Fitting an antibody to a UPF0033 domain

How can a binder cover exposed hydrophobic side chains while also satisfying the backbone groups and charges around them? That is the problem posed by this site on a UPF0033 domain-containing protein from a Poribacteria bacterium. The binder is an antibody Fv, numbered sequentially along each chain. Its residues are marked heavy or light, and unmarked residues belong to the target. Every structure and outcome here comes from computation, and none from an experiment.

Target: MSDDAQDGPTTVIDARGLQCPMPLVRASQAAKELSEGEWLKVLATDRGSVPDFRAWIDGRAEYELLSQDEETGDDGRTVYIHHVKRV

Starting design: VH: QVQLVQSGGGLVQPGGSLRVSCAASGFTFTDHFMDWVRQAPGKGFEWVGRSGSKAYGYTTEYAASVRGRFTISRHTSEDLLYLELNTVKTEDTAVYFCARASFFKTSDDGRILTIDIWGQGTMVTVSS VL: DIQMTQSPSSVSASVGDRVIITCRASQGVDSVLAWYQQKPGRAPRLLIYDASSLHSGVPSRFSGRGSGTEFTLTINSLQPEDFATYYCQQSFYSPITFGGGTKVEIK

In silico complex, binder last:
């Protein structure tokens, strides 16, 4: 019934304010619940999350890092946005 | 033997500058996060800042209370960590500890970053 | 910033006693909490990480429990070398923050 392809993320993980490596820890736990074709959007403010997600995806054929983007948050901090898909 | 040996410190006037040094031995310095933590006389600890490992590009992060005034840097070929204190205030008076942080494996196949080795501390006194 | 509140601020105890120290976080920090021991004029020593994992070389009379906002450090059968100040520290949120300490002293 609910296996439609979707344009938006299956889950959004708000990890802003979390210390390295917690954004990745939260994301990896959520990723275990993804079905093929589903994906996560992860928000972080720790710039260490950028290499963390790259390293995590490297060597894992079941996931793909769709993009890593940056935005300026309301409080002036950079928000790093990681998109990870279960393939 | 894993060690962090600190040097520098002393008396400095408000508005002045001082550098505290930390020499690492017994481990691969570039593989670890390194922190600075301070303890004011008779008080608890306040985190000052952090330098990421080589894999993290040695990026730095600072507590709001010191951001813009303090600088963390490394001399990686000599396994040295520095804290430069600039525009110091009397509330910066503290023992400054350098510290190594390591990743520890958790039971849920994750990891956490924990300070596991501390230097002996260096006293910095800011006084007229 | 996450406030870490320890209780009691001090405890008087005798060798052989069981000592329990509590630490409360102002928000949930999962299990990402460490305990440190500090003696006067000395560097802190890591005792417990991840709330309950005993660090290498730490005597088994030390144990930790808790998750979320409530944590305890237990010293089972206090020894002379255990008279010190103990600190909890969370590293789930940035900045990492410490409790105010609990001084364990001779009764």
């Amino acid at each position: 019934m609910s296996d439609d392809a979707q344009d938006g993320p299956t889950t959004v993980i708000d990890a802003r304010g979390l210390q390295c490596p917690m954004p990745l820890v939260r994301a990896s736990q959520a990723a275990k619940e993804l079905s093929e074709g589903e994906w996560l959007k992860v928000l972080a403010t720790d710039r260490g999350s950028v290499p963390d997600f790259r390293a995590w995806i490297d060597g894992r054929a079941e996931y793909e890092l769709l993009s890593q983007d940056e935005e300026t948050g309301d409080d002036g901090r950079t928000v790093y946005i990681h998109h990870v898909k279960r393939v | 033997q894993v060690q962090l040996v600190q040097s520098g410190g002393g008396l400095v006037q408000p508005g002045g500058s001082l550098r505290v040094s930390c020499a690492a031995s017994g481990f691969t310095f570039t593989d670890h996060f390194m922190d600075w933590v301070r303890q004011a006389p008779g008080k608890g600890f306040e985190w000052v800042g952090r330098s990421g490992s080589k894999a993290y590009g040695y990026t730095t992060e600072y507590a709001a209370s010191v951001r813009g005034r303090f600088t963390i840097s490394r001399h990686t070929s000599e396994d040295l960590l520095y804290l430069e204190l600039n525009t110091v205030k009397t509330e910066d008076t503290a023992v400054y500890f350098c510290a190594r942080a390591s990743f520890f494996k958790t039971s849920d196949d994750g990891r956490i970053l924990t300070i596991d080795i501390w230097g002996q501390g260096t006293m910095v006194t800011v006084s007229s | 910033d996450i406030q870490m509140t320890q209780s009691p601020s001090s405890v008087s105890a005798s060798v052989g006693d069981r000592v329990i120290i509590t630490c409360r976080a102002s928000q949930g920090v999962d299990s990402v909490l460490a305990w440190y021991q500090q003696k006067p004029g000395r560097a802190p020593r890591l005792l417990i990480y991840d709330a309950s994992s005993l660090h290498s070389g730490v005597p088994s009379r030390f144990s930790g429990r808790g998750s979320g906002t409530e944590f305890t450090l237990t010293i089972n059968s206090l020894q002379p070398e255990d008279f010190a100040t103990y600190y909890c520290q969370q590293s789930f949120y940035s900045p990492i923050t410490f409790g105010g300490g609990t001084k364990v002293e001779i009764k």

The site joins a loop, G17 to P21, to a helical stretch bearing M22, V25 and Q29, with a neighbouring patch from D46 to D52. At the start, the light chain's CDR-L3 runs along the loop, while the heavy chain meets C20, P21, Q29 and the neighbouring patch.

1. Heavy R111A and heavy I112V modify CDR-H3, and predicted affinity rises. The arginine's salt bridge with D52 goes, leaving an alanine that grazes P21, M22 and V25; the valine brushes P21 and M22 as the isoleucine did. Meanwhile heavy D109 gains a salt bridge with K32. The loop may settle better with smaller side chains, though neither change is tested alone. Both are carried forward.

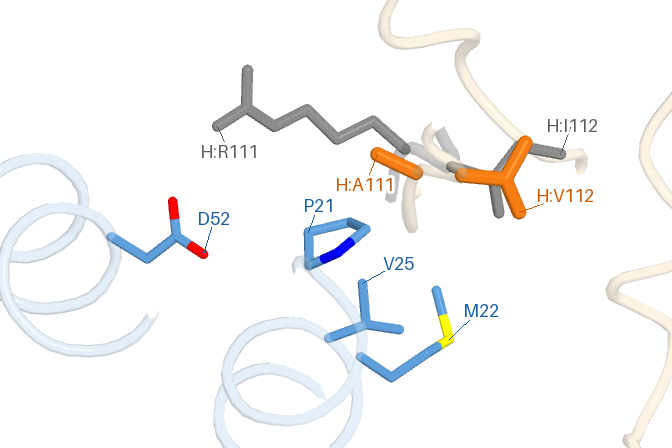
Heavy R111A and I112V near P21, M22, V25 and D52, with old side chains gray, new ones orange and target residues blue. Dashes in these pictures mark polar contacts in a single prediction; the text counts only contacts that most of the models share.

2. For the variant with light S94I and light I96S, we'd expect stronger binding than the running best's. In CDR-L3, position 94 keeps its backbone hydrogen bond to G17 and still rests against Q19, while position 96 withdraws to a faint contact with Q19. Moving bulk along the loop may ease the fit around that glutamine, but the credit cannot be divided. Both changes stay.

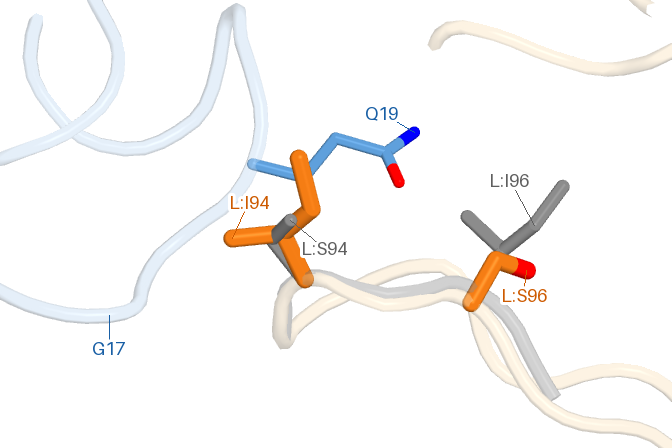
Light S94I and I96S beside G17 and Q19.

3. With heavy D108I and light Y93N, predicted affinity declines sharply. Heavy D108 had hydrogen-bonded to Q29, which an isoleucine side chain cannot do, and light Y93 had leaned on L18, which asparagine is poorly suited to cover. The variant has no reliable modelled pose, and either loss could be responsible.

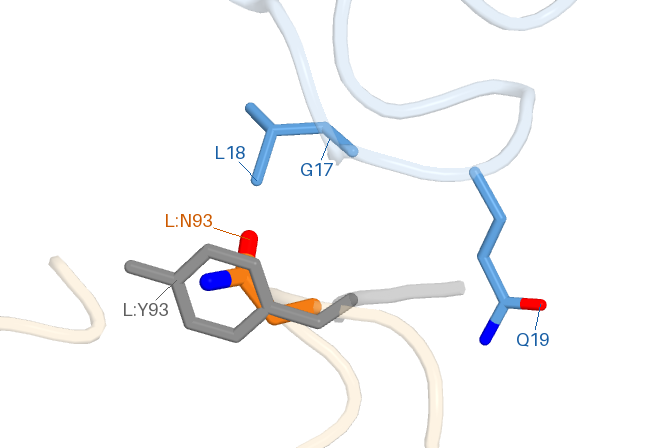
Light Y93N with G17, L18 and Q19.

4. Judged against the running best, the light Y93E variant's predicted hold is far looser. No dependable pose emerges, but this time the change stands alone. A charged carboxylate is presumably a poor substitute for an aromatic ring against the hydrophobic L18.

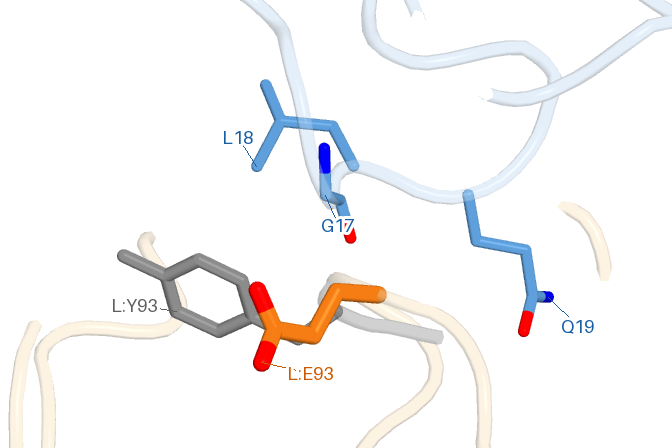
Light Y93E, laid onto the earlier design's pose, with G17, L18 and Q19.

5. Light F92W and light I94V go in together, and computed affinity falls steeply. Light F92 had covered L18 and M22 and shared a backbone hydrogen bond with Q19; light I94 had met G17 and Q19. Tryptophan may be too large here, but with an uncertain pose and a second change, that remains a guess.

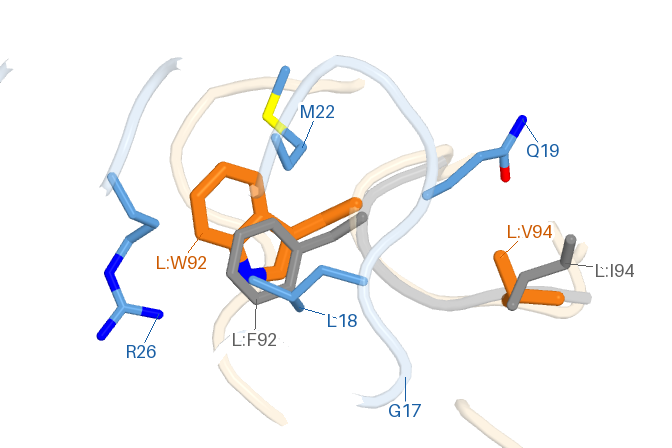
Light F92W and I94V among G17, L18, Q19, M22 and R26.

6. For heavy F103W, we'd expect much weaker binding than the running best's. The phenylalanine in CDR-H3 sits against C20 and P21, and the tryptophan variant cannot be placed with confidence. Since both residues are aromatic, the likely trouble is the size or shape of the indole.

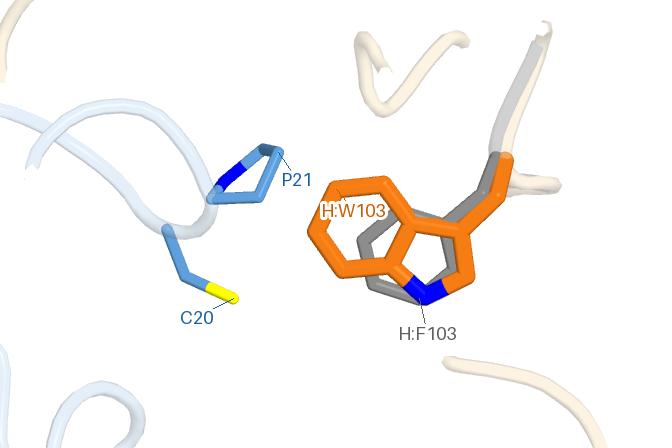
Heavy F103W, laid onto the earlier design's pose, with C20 and P21.

7. With heavy F103V and light F92S, modelled affinity declines greatly. The valine makes no lasting contact, and the serine keeps the backbone bond to Q19 but abandons L18 and M22. Heavy T60 also loses its backbone bond to R47. New contacts, including a salt bridge from light D30 to R26, apparently cannot make up for the uncovered hydrophobic surface.

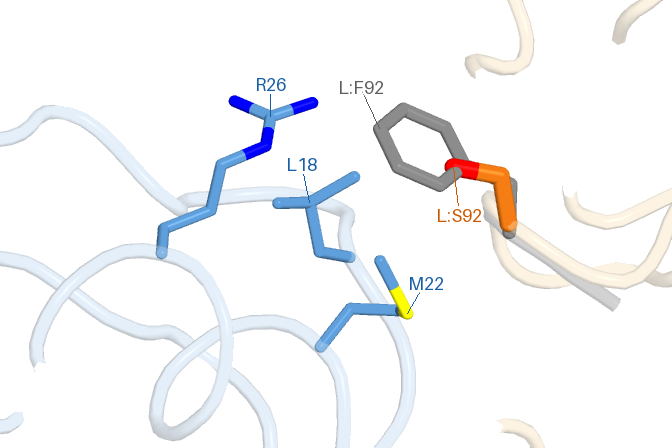
Light F92S with L18, M22 and R26.

8. Against the running best, the variant with heavy Y56S and heavy L113I has a far looser predicted hold. The CDR-H2 tyrosine had spanned C20, G48, P51 and D52 and hydrogen-bonded to D52; serine only skims the last two. The isoleucine settles against P21, but heavy F103 leaves C20 and heavy T60 releases R47. The missing ring is the likelier cause, though it is not isolated.

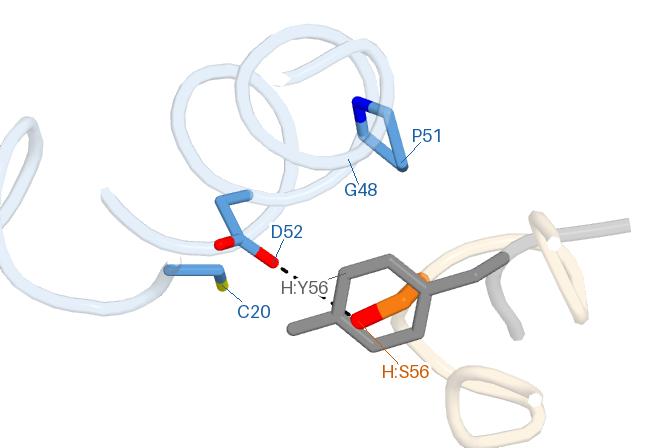
Heavy Y56S with C20, G48, P51 and D52.

9. Heavy A55Y and heavy A111E modify the binder, and its predicted affinity drops a long way. The alanines had made only glancing contact, heavy A55 with P51 and heavy A111 with P21, M22 and V25. The new pose is too uncertain to read. Crowding near P51, or a charge beside nonpolar residues, could explain the loss.

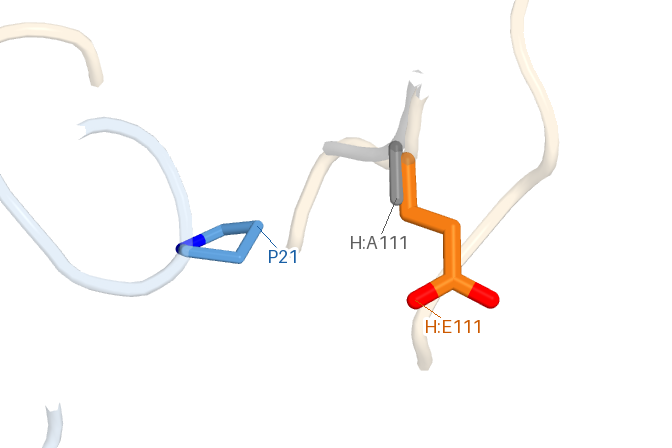
Heavy A111E, laid onto the earlier design's pose, with P21.

10. For heavy Y56A with light F92D, we'd expect far weaker binding than the running best's. One change strips the ring from P51 and its neighbours, along with the hydroxyl that bonded to D52. The other swaps the ring covering L18 and M22 for a carboxylate. No trustworthy pose results, and the two effects cannot be separated.

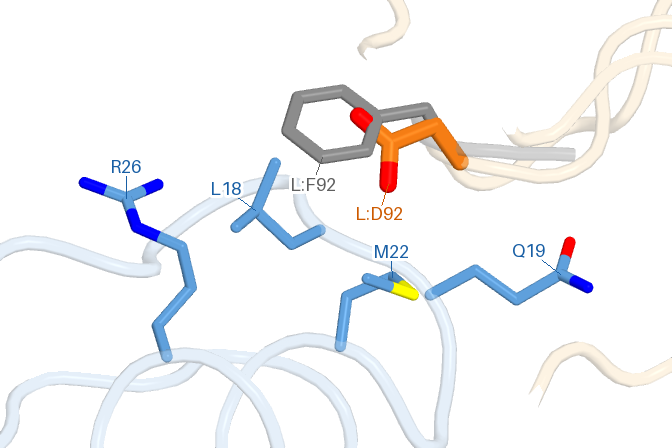
Light F92D, laid onto the earlier design's pose, with L18, Q19, M22 and R26.

11. For the heavy G52Y variant, predicted affinity improves greatly. This CDR-H2 glycine had no persistent contact, whereas tyrosine hydrogen-bonds to D46 and lies against R47 and G48. Elsewhere, heavy F33 meets C20, light S91 gains a backbone bond to Q19, and light Y93 reaches G17. The ring seems to fill vacant space while supplying a polar partner for the aspartate. This design becomes the running best.

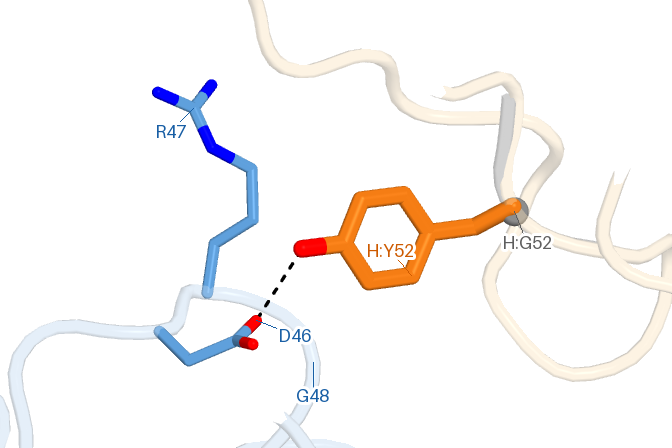
Heavy G52Y with D46, R47 and G48.

12. Judged against the new running best, the light I94D variant's modelled hold is neither firmer nor looser. Aspartate gives up the packing against Q19 but retains the backbone bond to G17. Light Y93 leaves G17 and takes over from light S91 in bonding to Q19. The backbone appears to matter more than the side chain at position 94. Isoleucine stays.

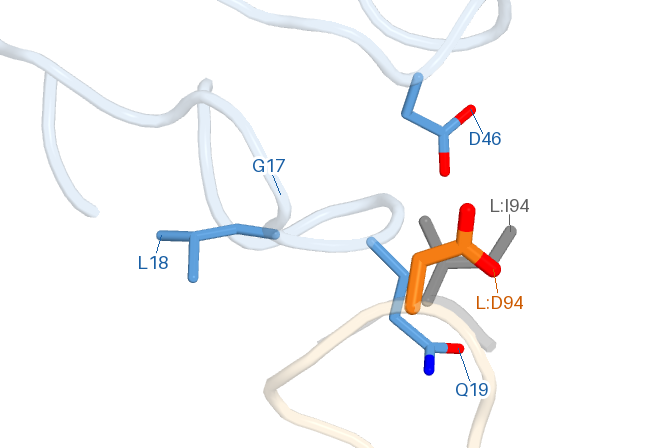
Light I94D with G17, L18, Q19 and D46.

13. Heavy A111W and light S91L are introduced, and computed affinity falls. Despite its size, the tryptophan only grazes P21, M22 and V25, just as alanine did, and the leucine preserves the backbone bond to Q19. The added bulk buys no new contact, but the contacts do not explain the decline.

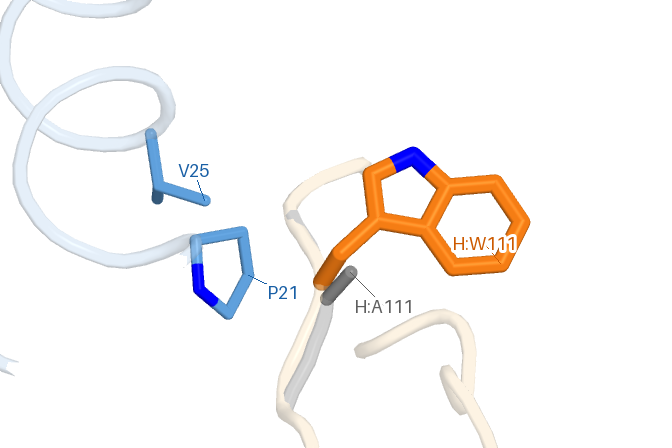
Heavy A111W with P21 and V25.

14. For light S96H, we'd expect weaker binding than the running best's. Histidine, like serine, makes only faint contact with Q19, so the contacts offer no explanation. Perhaps this position simply has little room for a larger side chain.

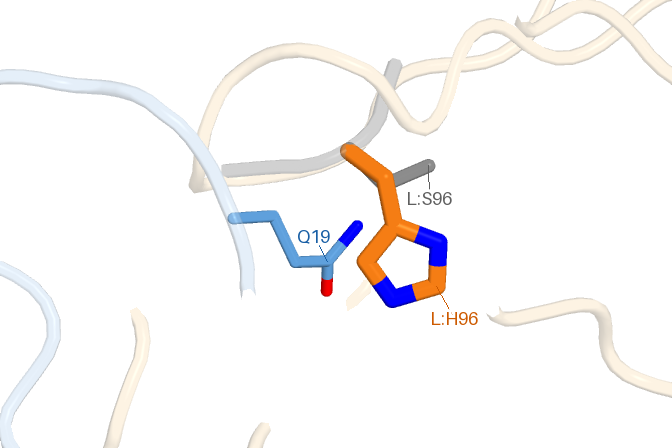
Light S96H beside Q19.

15. With light F92V and light S96L, predicted affinity declines steeply. The valine keeps the backbone bond to Q19 but no longer covers L18 and M22. Light L96 and heavy L113 now press against Q19, apparently without compensating. Hydrophobic character alone seems insufficient at position 92, although the leucine may share the blame.

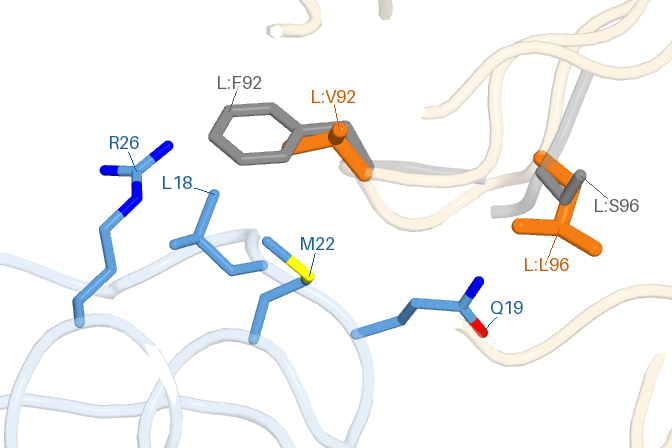
Light F92V and S96L with L18, Q19, M22 and R26.

16. Compared with the running best, the variant with heavy F33I and heavy T59Y has a looser predicted hold. In CDR-H1, isoleucine loses the phenylalanine's contact with C20. The new tyrosine meets R47 as threonine did, but heavy Y52 trades R47 and G48 for C20. Either change could be drawing or pushing that ring out of place.

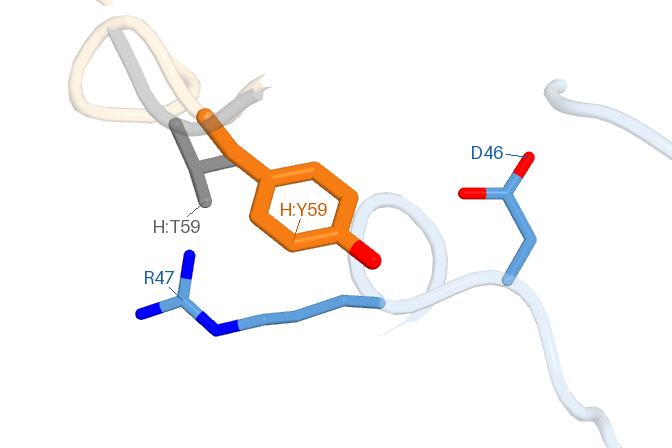
Heavy T59Y with D46 and R47.

17. Heavy Y52R and light D30E alter the binder, and its expected affinity falls. Arginine forms a salt bridge with D46 but forfeits the packing against R47 and G48. The salt bridge from heavy E61 to R47 also goes, as does light Y93's contact with G17. Light position 30 has no stable contact in either form, so the loss probably traces to the missing tyrosine.

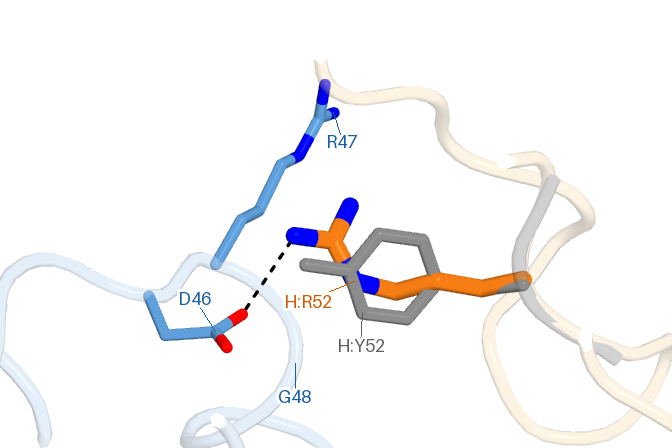
Heavy Y52R with D46, R47 and G48.

18. For heavy G110A, we'd expect binding on par with the running best's. The added methyl group in CDR-H3 turns a glancing contact with V25 into a closer one. It is tolerated, but seems to bury too little surface to matter, and glycine stays.

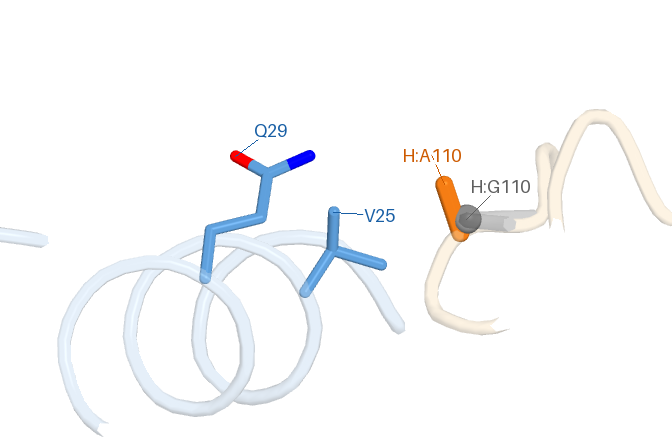
Heavy G110A with V25 and Q29.

The best design overall is that of round 11, carrying heavy G52Y, R111A and I112V with light S94I and I96S. Its modelled interface is confident, and it is predicted to bind far better than the starting design.

Final design: VH: QVQLVQSGGGLVQPGGSLRVSCAASGFTFTDHFMDWVRQAPGKGFEWVGRSYSKAYGYTTEYAASVRGRFTISRHTSEDLLYLELNTVKTEDTAVYFCARASFFKTSDDGAVLTIDIWGQGTMVTVSS VL: DIQMTQSPSSVSASVGDRVIITCRASQGVDSVLAWYQQKPGRAPRLLIYDASSLHSGVPSRFSGRGSGTEFTLTINSLQPEDFATYYCQQSFYIPSTFGGGTKVEIK

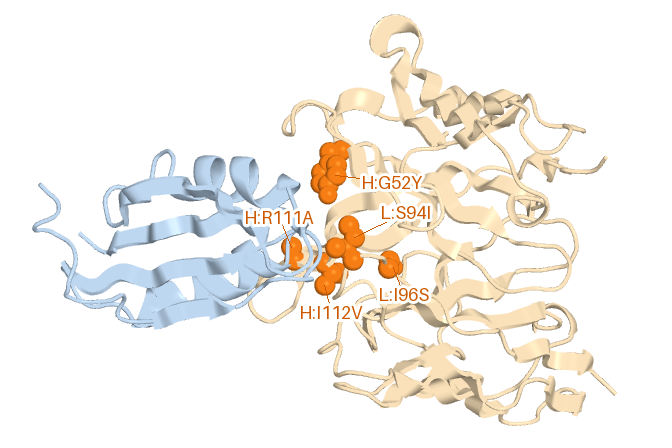
The final complex, with the target pale blue, the binder pale orange and side chains that differ from the start as orange spheres.

What does this target want? The predictions favor aromatic rings matched to their places. Single changes give the clearest support for tyrosine at heavy 52 against D46, R47 and G48, phenylalanine at heavy 103 against C20 and P21, and tyrosine at light 93 against L18. Paired changes also point to phenylalanine at light 92 over L18 and M22, tyrosine at heavy 56 across P51 and D52, and phenylalanine at heavy 33 beside C20.

Around these rings, the favored design keeps the backbone of light 91, 92 and 94 hydrogen-bonded to Q19 and G17, with heavy R50 bonding to Q19 and heavy E61 pairing with R47. Small residues appear to suit light 96 and heavy 111, while light 94 and heavy 110 allow some latitude. The predictions argue against shrinking the rings, enlarging the phenylalanines to tryptophan, placing carboxylates against L18 and M22, or trading a well-packed ring for a salt bridge.